Our starting design is a nanobody that sits against a bacterial DUF427 domain-containing protein, making most of its contacts through CDR3. Every structure here is modeled, so take each effect on binding as a prediction rather than a measurement.

Here is the target: MKPSTGNPAPGYRKHPGHRIEAKPAKERVRVTFNGEVIADSREAIKLEESGHPAVYYLPRKDVKMDRLIRSSHRTHCPFKGDAAYFSLMNGPDNAVWTYEQPYDEMSVIKDRLAFYPGKVDSIFAARE

And here is the starting binder: QVQLQESGGGLVQPGGSLRLSCAASGFTLGNHDNSWVRQAPGEGREWVSYIIKRKRTLYYADSVKGRFTIARDNVKNTLYLLMDSLKSDDTAVYYCARFPFRPPSYYPYSERDVWGQGTQVTVSS

Folding the sequences together gives this model.
Amino acid sequence: MKPSTGNPAPGYRKHPGHRIEAKPAKERVRVTFNGEVIADSREAIKLEESGHPAVYYLPRKDVKMDRLIRSSHRTHCPFKGDAAYFSLMNGPDNAVWTYEQPYDEMSVIKDRLAFYPGKVDSIFAARE
Amino acid sequence: QVQLQESGGGLVQPGGSLRLSCAASGFTLGNHDNSWVRQAPGEGREWVSYIIKRKRTLYYADSVKGRFTIARDNVKNTLYLLMDSLKSDDTAVYYCARFPFRPPSYYPYSERDVWGQGTQVTVSS
């Protein structure tokens, strides 16, 4: 395995003004599906990005992983890297995504899970 | 062809209420995710609220929770933002958008996003 000097996101060459801010969320974030709380975190990262609504990225330890089924679906973002997906057990396909090998700029969200709001019952974010 | 047109903005006093409307033409709102986004002078765009196709309201910015309500009327093909208890910090241009909530794989400068021209809301004592 060769040492790597970095993995910078290529999207900034074409869009140098594109902005992503990923910081620890001040909110407790809970995700519900089929009447069950499937994620509950005080350690989410809130990601704010040009042209997109804010997204919460939750550590896997705060998610009921046994409710998730690994999908073969993959997508690519020139600012974040390749996304992998999970489907909800007894629920919608590709409802959850994650970056397992993100570009350097997005290392803070590595392996964290984000939920598609239309494929869960709710995503509640509130300060305690 | 495909268009969103906002209306209902104006000048209100703090504590006042407004209802913004967003009429869609050339497509059916209920088949898409729809958003309200605002931009105050000198600031970036802030997503205020969005509603996912098939009726769920899934996001309100913390700054507006409990005060604003997003609604969609599929018969009139119109998206609404009901704003109560307005504050000076709510002063902004408000845009309606057909902007699907997407996994971050989506490039944010997509030709498939549809935005209105905006309507000004000014909250001033």

Numbering runs sequentially along each chain, not by an antibody scheme. The binder's W47, Y50 and F99 gather around a target loop, G51 to P53. Its F101, P103 and P104 cover an aromatic patch of target Y85, W97, Y99 and Y116, while its Y107, P108 and Y109 reach target H15 and H18. This is our first baseline, the design a mutant has to beat.

A quick pass on R to D at position 102: it seems to help predicted binding. The arginine has no stable partner, whereas the aspartate hydrogen-bonds to target Y116. A carboxylate suits a tyrosine hydroxyl, which may outweigh the loss of binder F101's backbone bond to that same residue. This becomes the baseline.

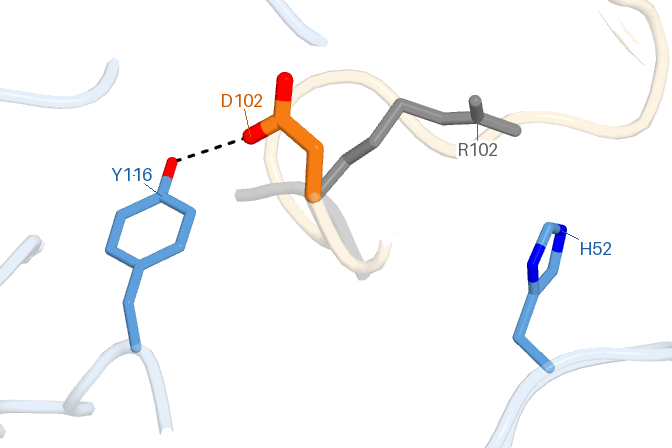
R to D at position 102 beside target H52 and Y116, with the old side chain gray, the new one orange and target residues blue. Only one of the repeated predictions is pictured each time, with dashes for its possible hydrogen bonds; the text counts only contacts that most of the models share.

The short version for T to Y at position 57, P to W at 104 and Y to H at 109: much worse predicted binding. In the baseline, T57 grazes target D121, P104 rests on the aromatic patch and Y109 meets target H15. The mutant cannot be placed reliably. Tryptophan may crowd the patch, but we cannot single it out.

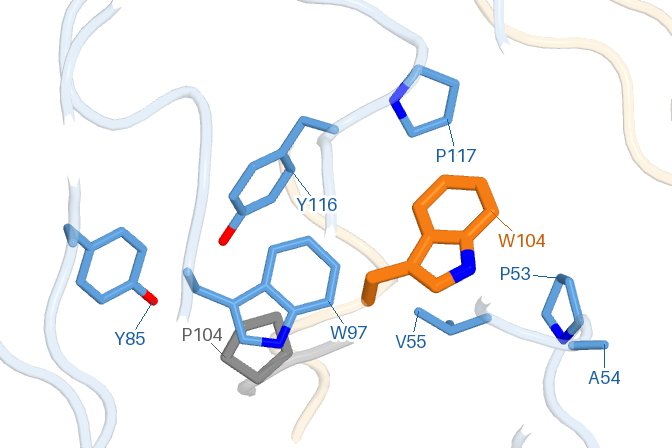
P to W at position 104, laid onto the earlier pose, among target Y85, W97 and Y116.

Now it is S to I at position 105, Y to F at 106 and D to Y at 113: modeled binding improves. Isoleucine reaches target T75, where the baseline's serine has no lasting contact. F106 keeps target H52 and adds E49 and G51, while position 113 stays out of the interface. Added nonpolar packing is a plausible explanation, and all three replacements carry forward together.

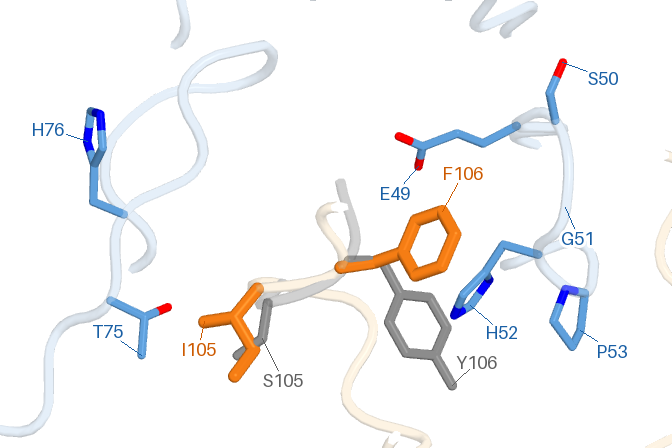
Y to F at position 106 and S to I at 105, with target E49, G51, H52 and T75.

A quick look at R to G at position 54, F to W at 101 and P to A at 104: they seem to hurt predicted binding. Position 54 has no regular partner either way, and W101 keeps target H52, P53 and P117. Alanine retains target W97 and gains a backbone hydrogen bond to Y99, but gives up Y85 and Y116. We keep the baseline.

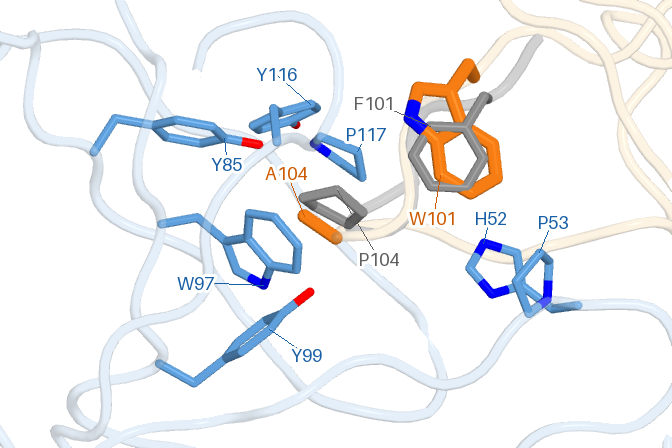
P to A at position 104 and F to W at 101, with target H52, P53, W97 and Y99.

In short, for P to A at position 104 alone, we expect worse binding. The backbone bond to target Y99 appears again, since alanine has the amide hydrogen that proline lacks. But contact with target Y85 goes, and neighboring binder P103 leaves target H52 and V55. In this setting, proline's rigid ring probably helps seat the loop.

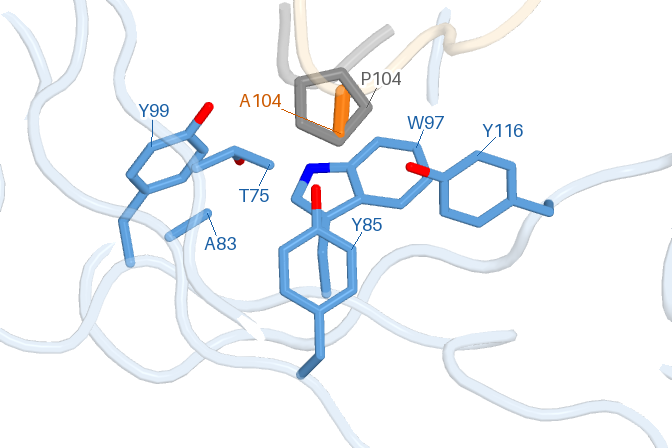
P to A at position 104, facing target Y85, W97, Y99 and Y116.

Here it is H to Y at position 32, F to W at 101 and P to A at 104: computed binding worsens sharply. Position 32 stays clear of the target, and A104 again trades packing for its backbone bond. W101 leaves target H52, P53 and P117 for Y116, so the larger ring may fit poorly in this combination.

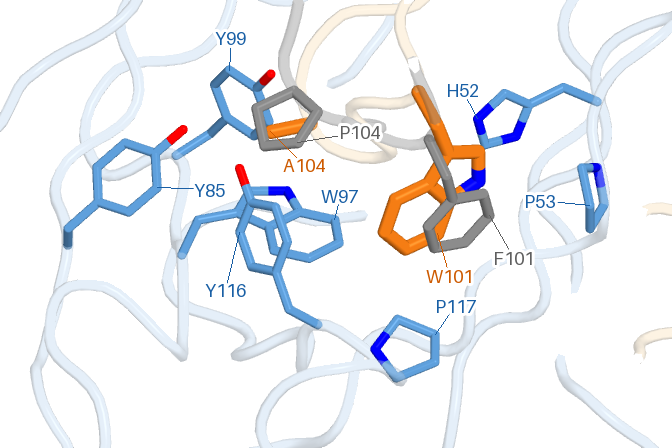
P to A at position 104 and F to W at 101, near target P53, W97, Y116 and P117.

A quick pass on T to I at position 57: it seems binding-neutral in the model. Isoleucine finds target P117, where threonine has no settled contact, but binder P103 loses target Y116. The two may cancel, and the baseline keeps its threonine.

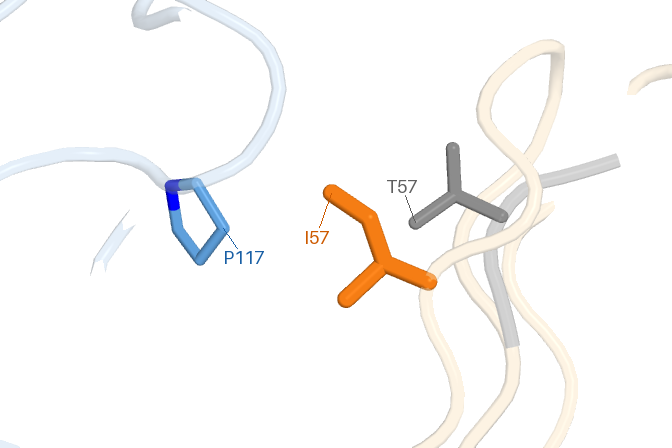
T to I at position 57, beside target P117.

The short version for F to W at position 101 with P to A at 104: weaker binding is predicted. Of the phenylalanine's partners, W101 holds only target P117. A104 swaps target Y85 for the bond to Y99, and binder P103 comes off target H52 and V55. Thinner coverage around target H52 may be the cost.

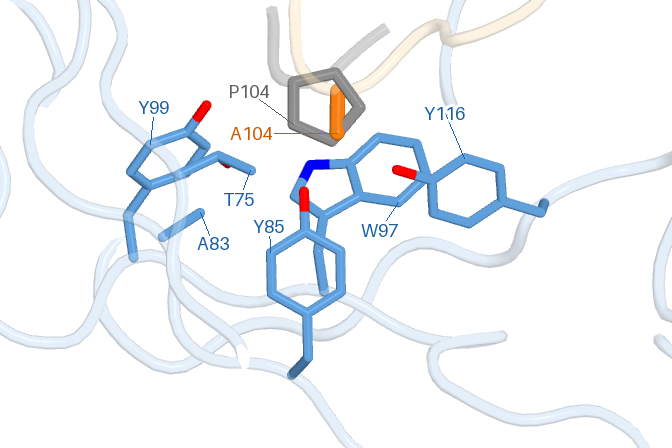
P to A at position 104, with target Y85, W97 and Y99.

Next it is T to I at position 57, F to W at 101 and P to A at 104: predicted binding falls a long way. I57 gains target P117, but W101 loses both that residue and target P53. A104 bonds to target Y99 while shedding Y85 and Y116. A replacement that is neutral alone apparently need not be harmless in company.

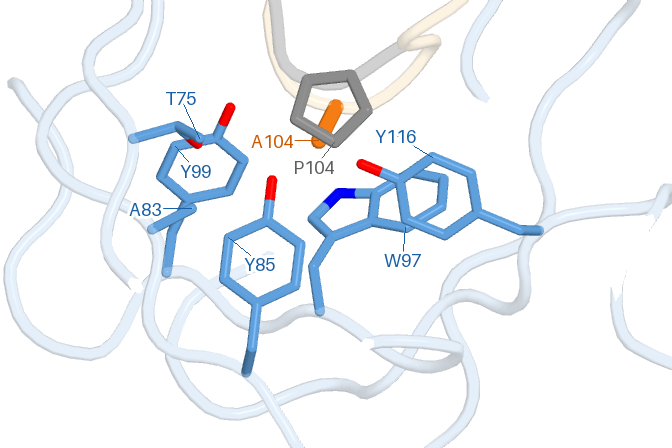
P to A at position 104, among target Y85, W97, Y99 and Y116.

A quick look at P to S at position 108: it seems to hurt modeled binding. Proline leans on target H18, while serine finds no consistent partner. The binder shifts, and its F101 and P103 both lose target H52. The ring likely supplies loop shape as well as contact, and it stays in the baseline.

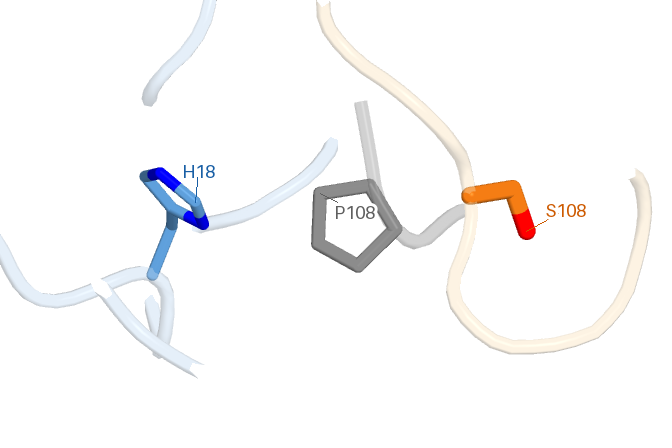
P to S at position 108, beside target H18.

In brief, for P to A at position 104 with Y to I at 107, we expect better binding. A104 keeps target W97 and bonds to Y99, losing Y85 and Y116. I107 gives up the tyrosine's hydrogen bond to target H15 and its packing against H15, P78 and F79. Those losses hardly explain a gain, but the binder also resettles: its Y50 meets target H52, its Y59 meets target P53, and its P103 backbone bonds to target K80. Since alanine alone is unfavorable, the replacement at 107 seems to make the difference, perhaps by freeing the loop to move. Both enter the baseline.

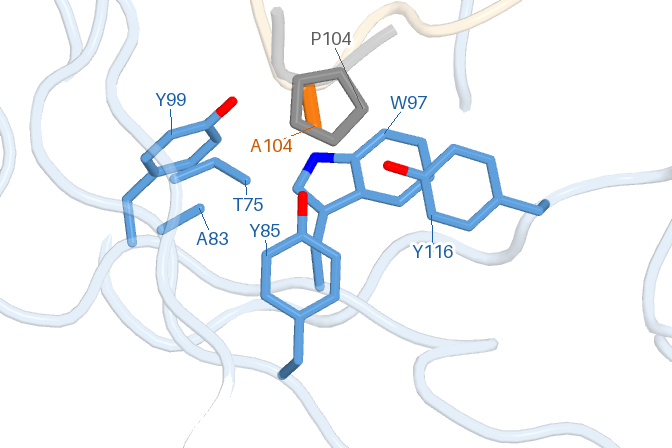
P to A at position 104, near target T75, Y85, W97 and Y99.

Now it is A to W at position 104, P to S at 108 and Y to G at 109: predicted binding worsens greatly. In the baseline, A104 engages target W97 and Y99, P108 brushes target H15, and Y109 bonds to the backbone of target G51. No trustworthy pose emerges for the mutant, so excess bulk at 104 and a slacker loop are only guesses.

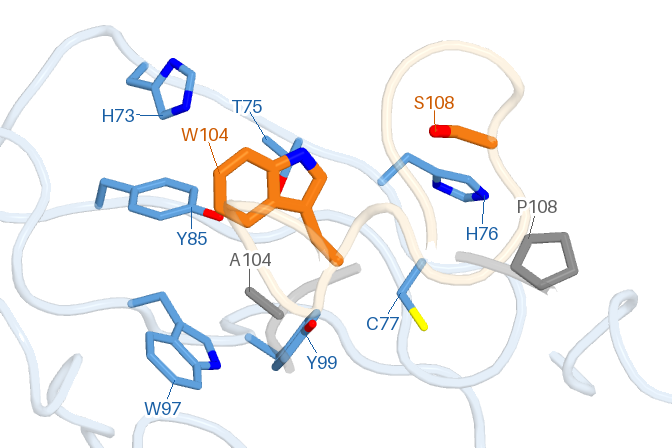
A to W at position 104 and P to S at 108, with target T75, Y85, W97 and Y99.

A quick pass on K to Y at position 55, Y to M at 59 and P to Y at 103: they seem to hurt predicted binding badly. Y55 loses the lysine's contact with target G118 and its bond to the V120 backbone. M59 keeps target P53 and adds P117. Y103 touches a broad stretch of the target, exchanging the backbone bond to K80 for one to H52, but the pose moves and binder F101 loses target H52 and P53. The big ring may be gaining contacts at a neighbor's expense.

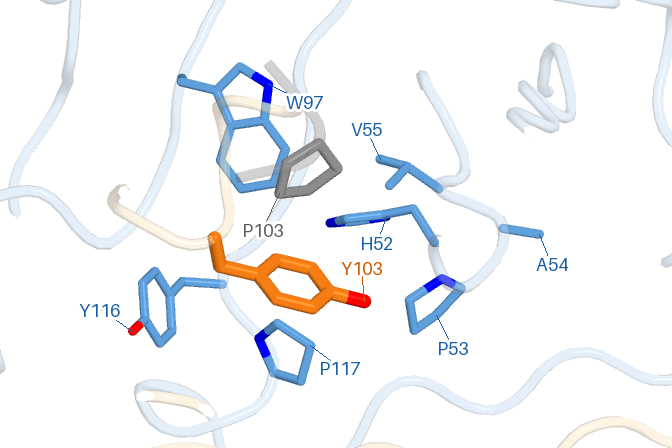
P to Y at position 103, with the old binder laid onto the new pose, among target H52, P53, W97 and Y116.

The short version for Y to T at position 50, D to Y at 102 and P to D at 103: far weaker binding is expected. T50 merely skims target P53, where tyrosine covers both H52 and P53. Y102 still touches target Y116, without the hydrogen bond. D103 abandons target H52, V55, W97 and K80, only grazing T75 and Y85, and the binder shifts. A charge probably suits the proline's largely nonpolar site poorly, though any of these losses could matter.

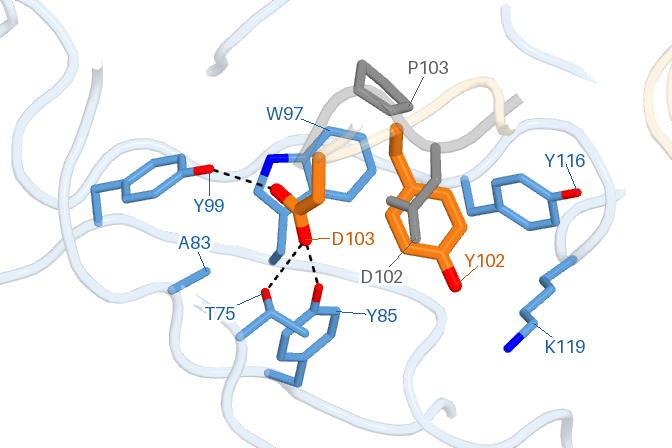
P to D at position 103 and D to Y at 102, with target T75, Y85, W97 and Y116.

Here it is Y to M at position 59 and I to H at 105: computed binding worsens. Position 59 still lies against target P53, and 105 against target T75, so the contacts do not explain the drop. The baseline stands.

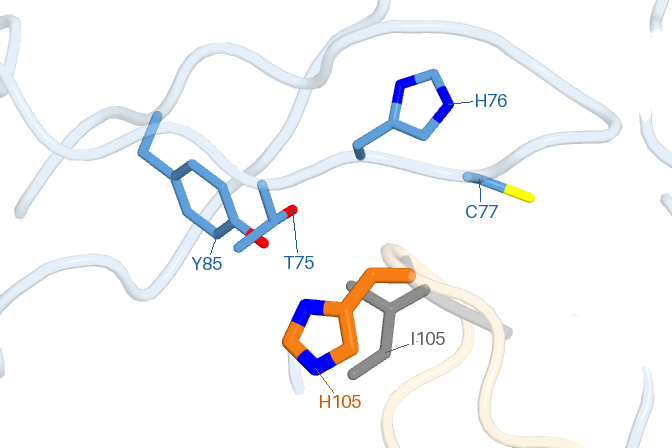
I to H at position 105, beside target T75, H76 and C77.

The best design overall therefore carries R to D at position 102, P to A at 104, S to I at 105, Y to F at 106, Y to I at 107 and D to Y at 113. It is predicted to bind far better than the start, with moderate confidence in the modeled interface.

Here is its sequence: QVQLQESGGGLVQPGGSLRLSCAASGFTLGNHDNSWVRQAPGEGREWVSYIIKRKRTLYYADSVKGRFTIARDNVKNTLYLLMDSLKSDDTAVYYCARFPFDPAIFIPYSERYVWGQGTQVTVSS

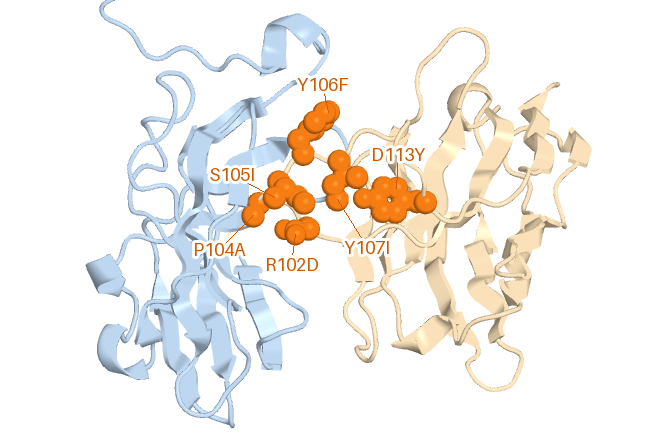
The whole final complex, with the target pale blue, the binder pale orange and side chains that differ from the start as orange spheres.

So what does this target want? The predictions favor aromatic side chains around target H52 and P53, supplied by binder W47, Y50, Y59 and F101. At the aromatic patch they favor a compact stretch of binder: a hydrogen-bond acceptor at 102 for target Y116, proline at 103 against target V55 and W97, and alanine at 104 offering its backbone to target Y99. That alanine is favored only alongside I107.

Around the edges, they favor nonpolar I105 on target T75 and aromatic F106, which ends up against target H15, H18, P78 and F79. Binder K55 and Y109 add hydrogen bonds to the target backbone, while Y113 has no evident role in contact. The predictions discourage serine at 108 and, with the caution that these appear only in combinations, tryptophan at 101 or 104 and a bulky or charged side chain at 103.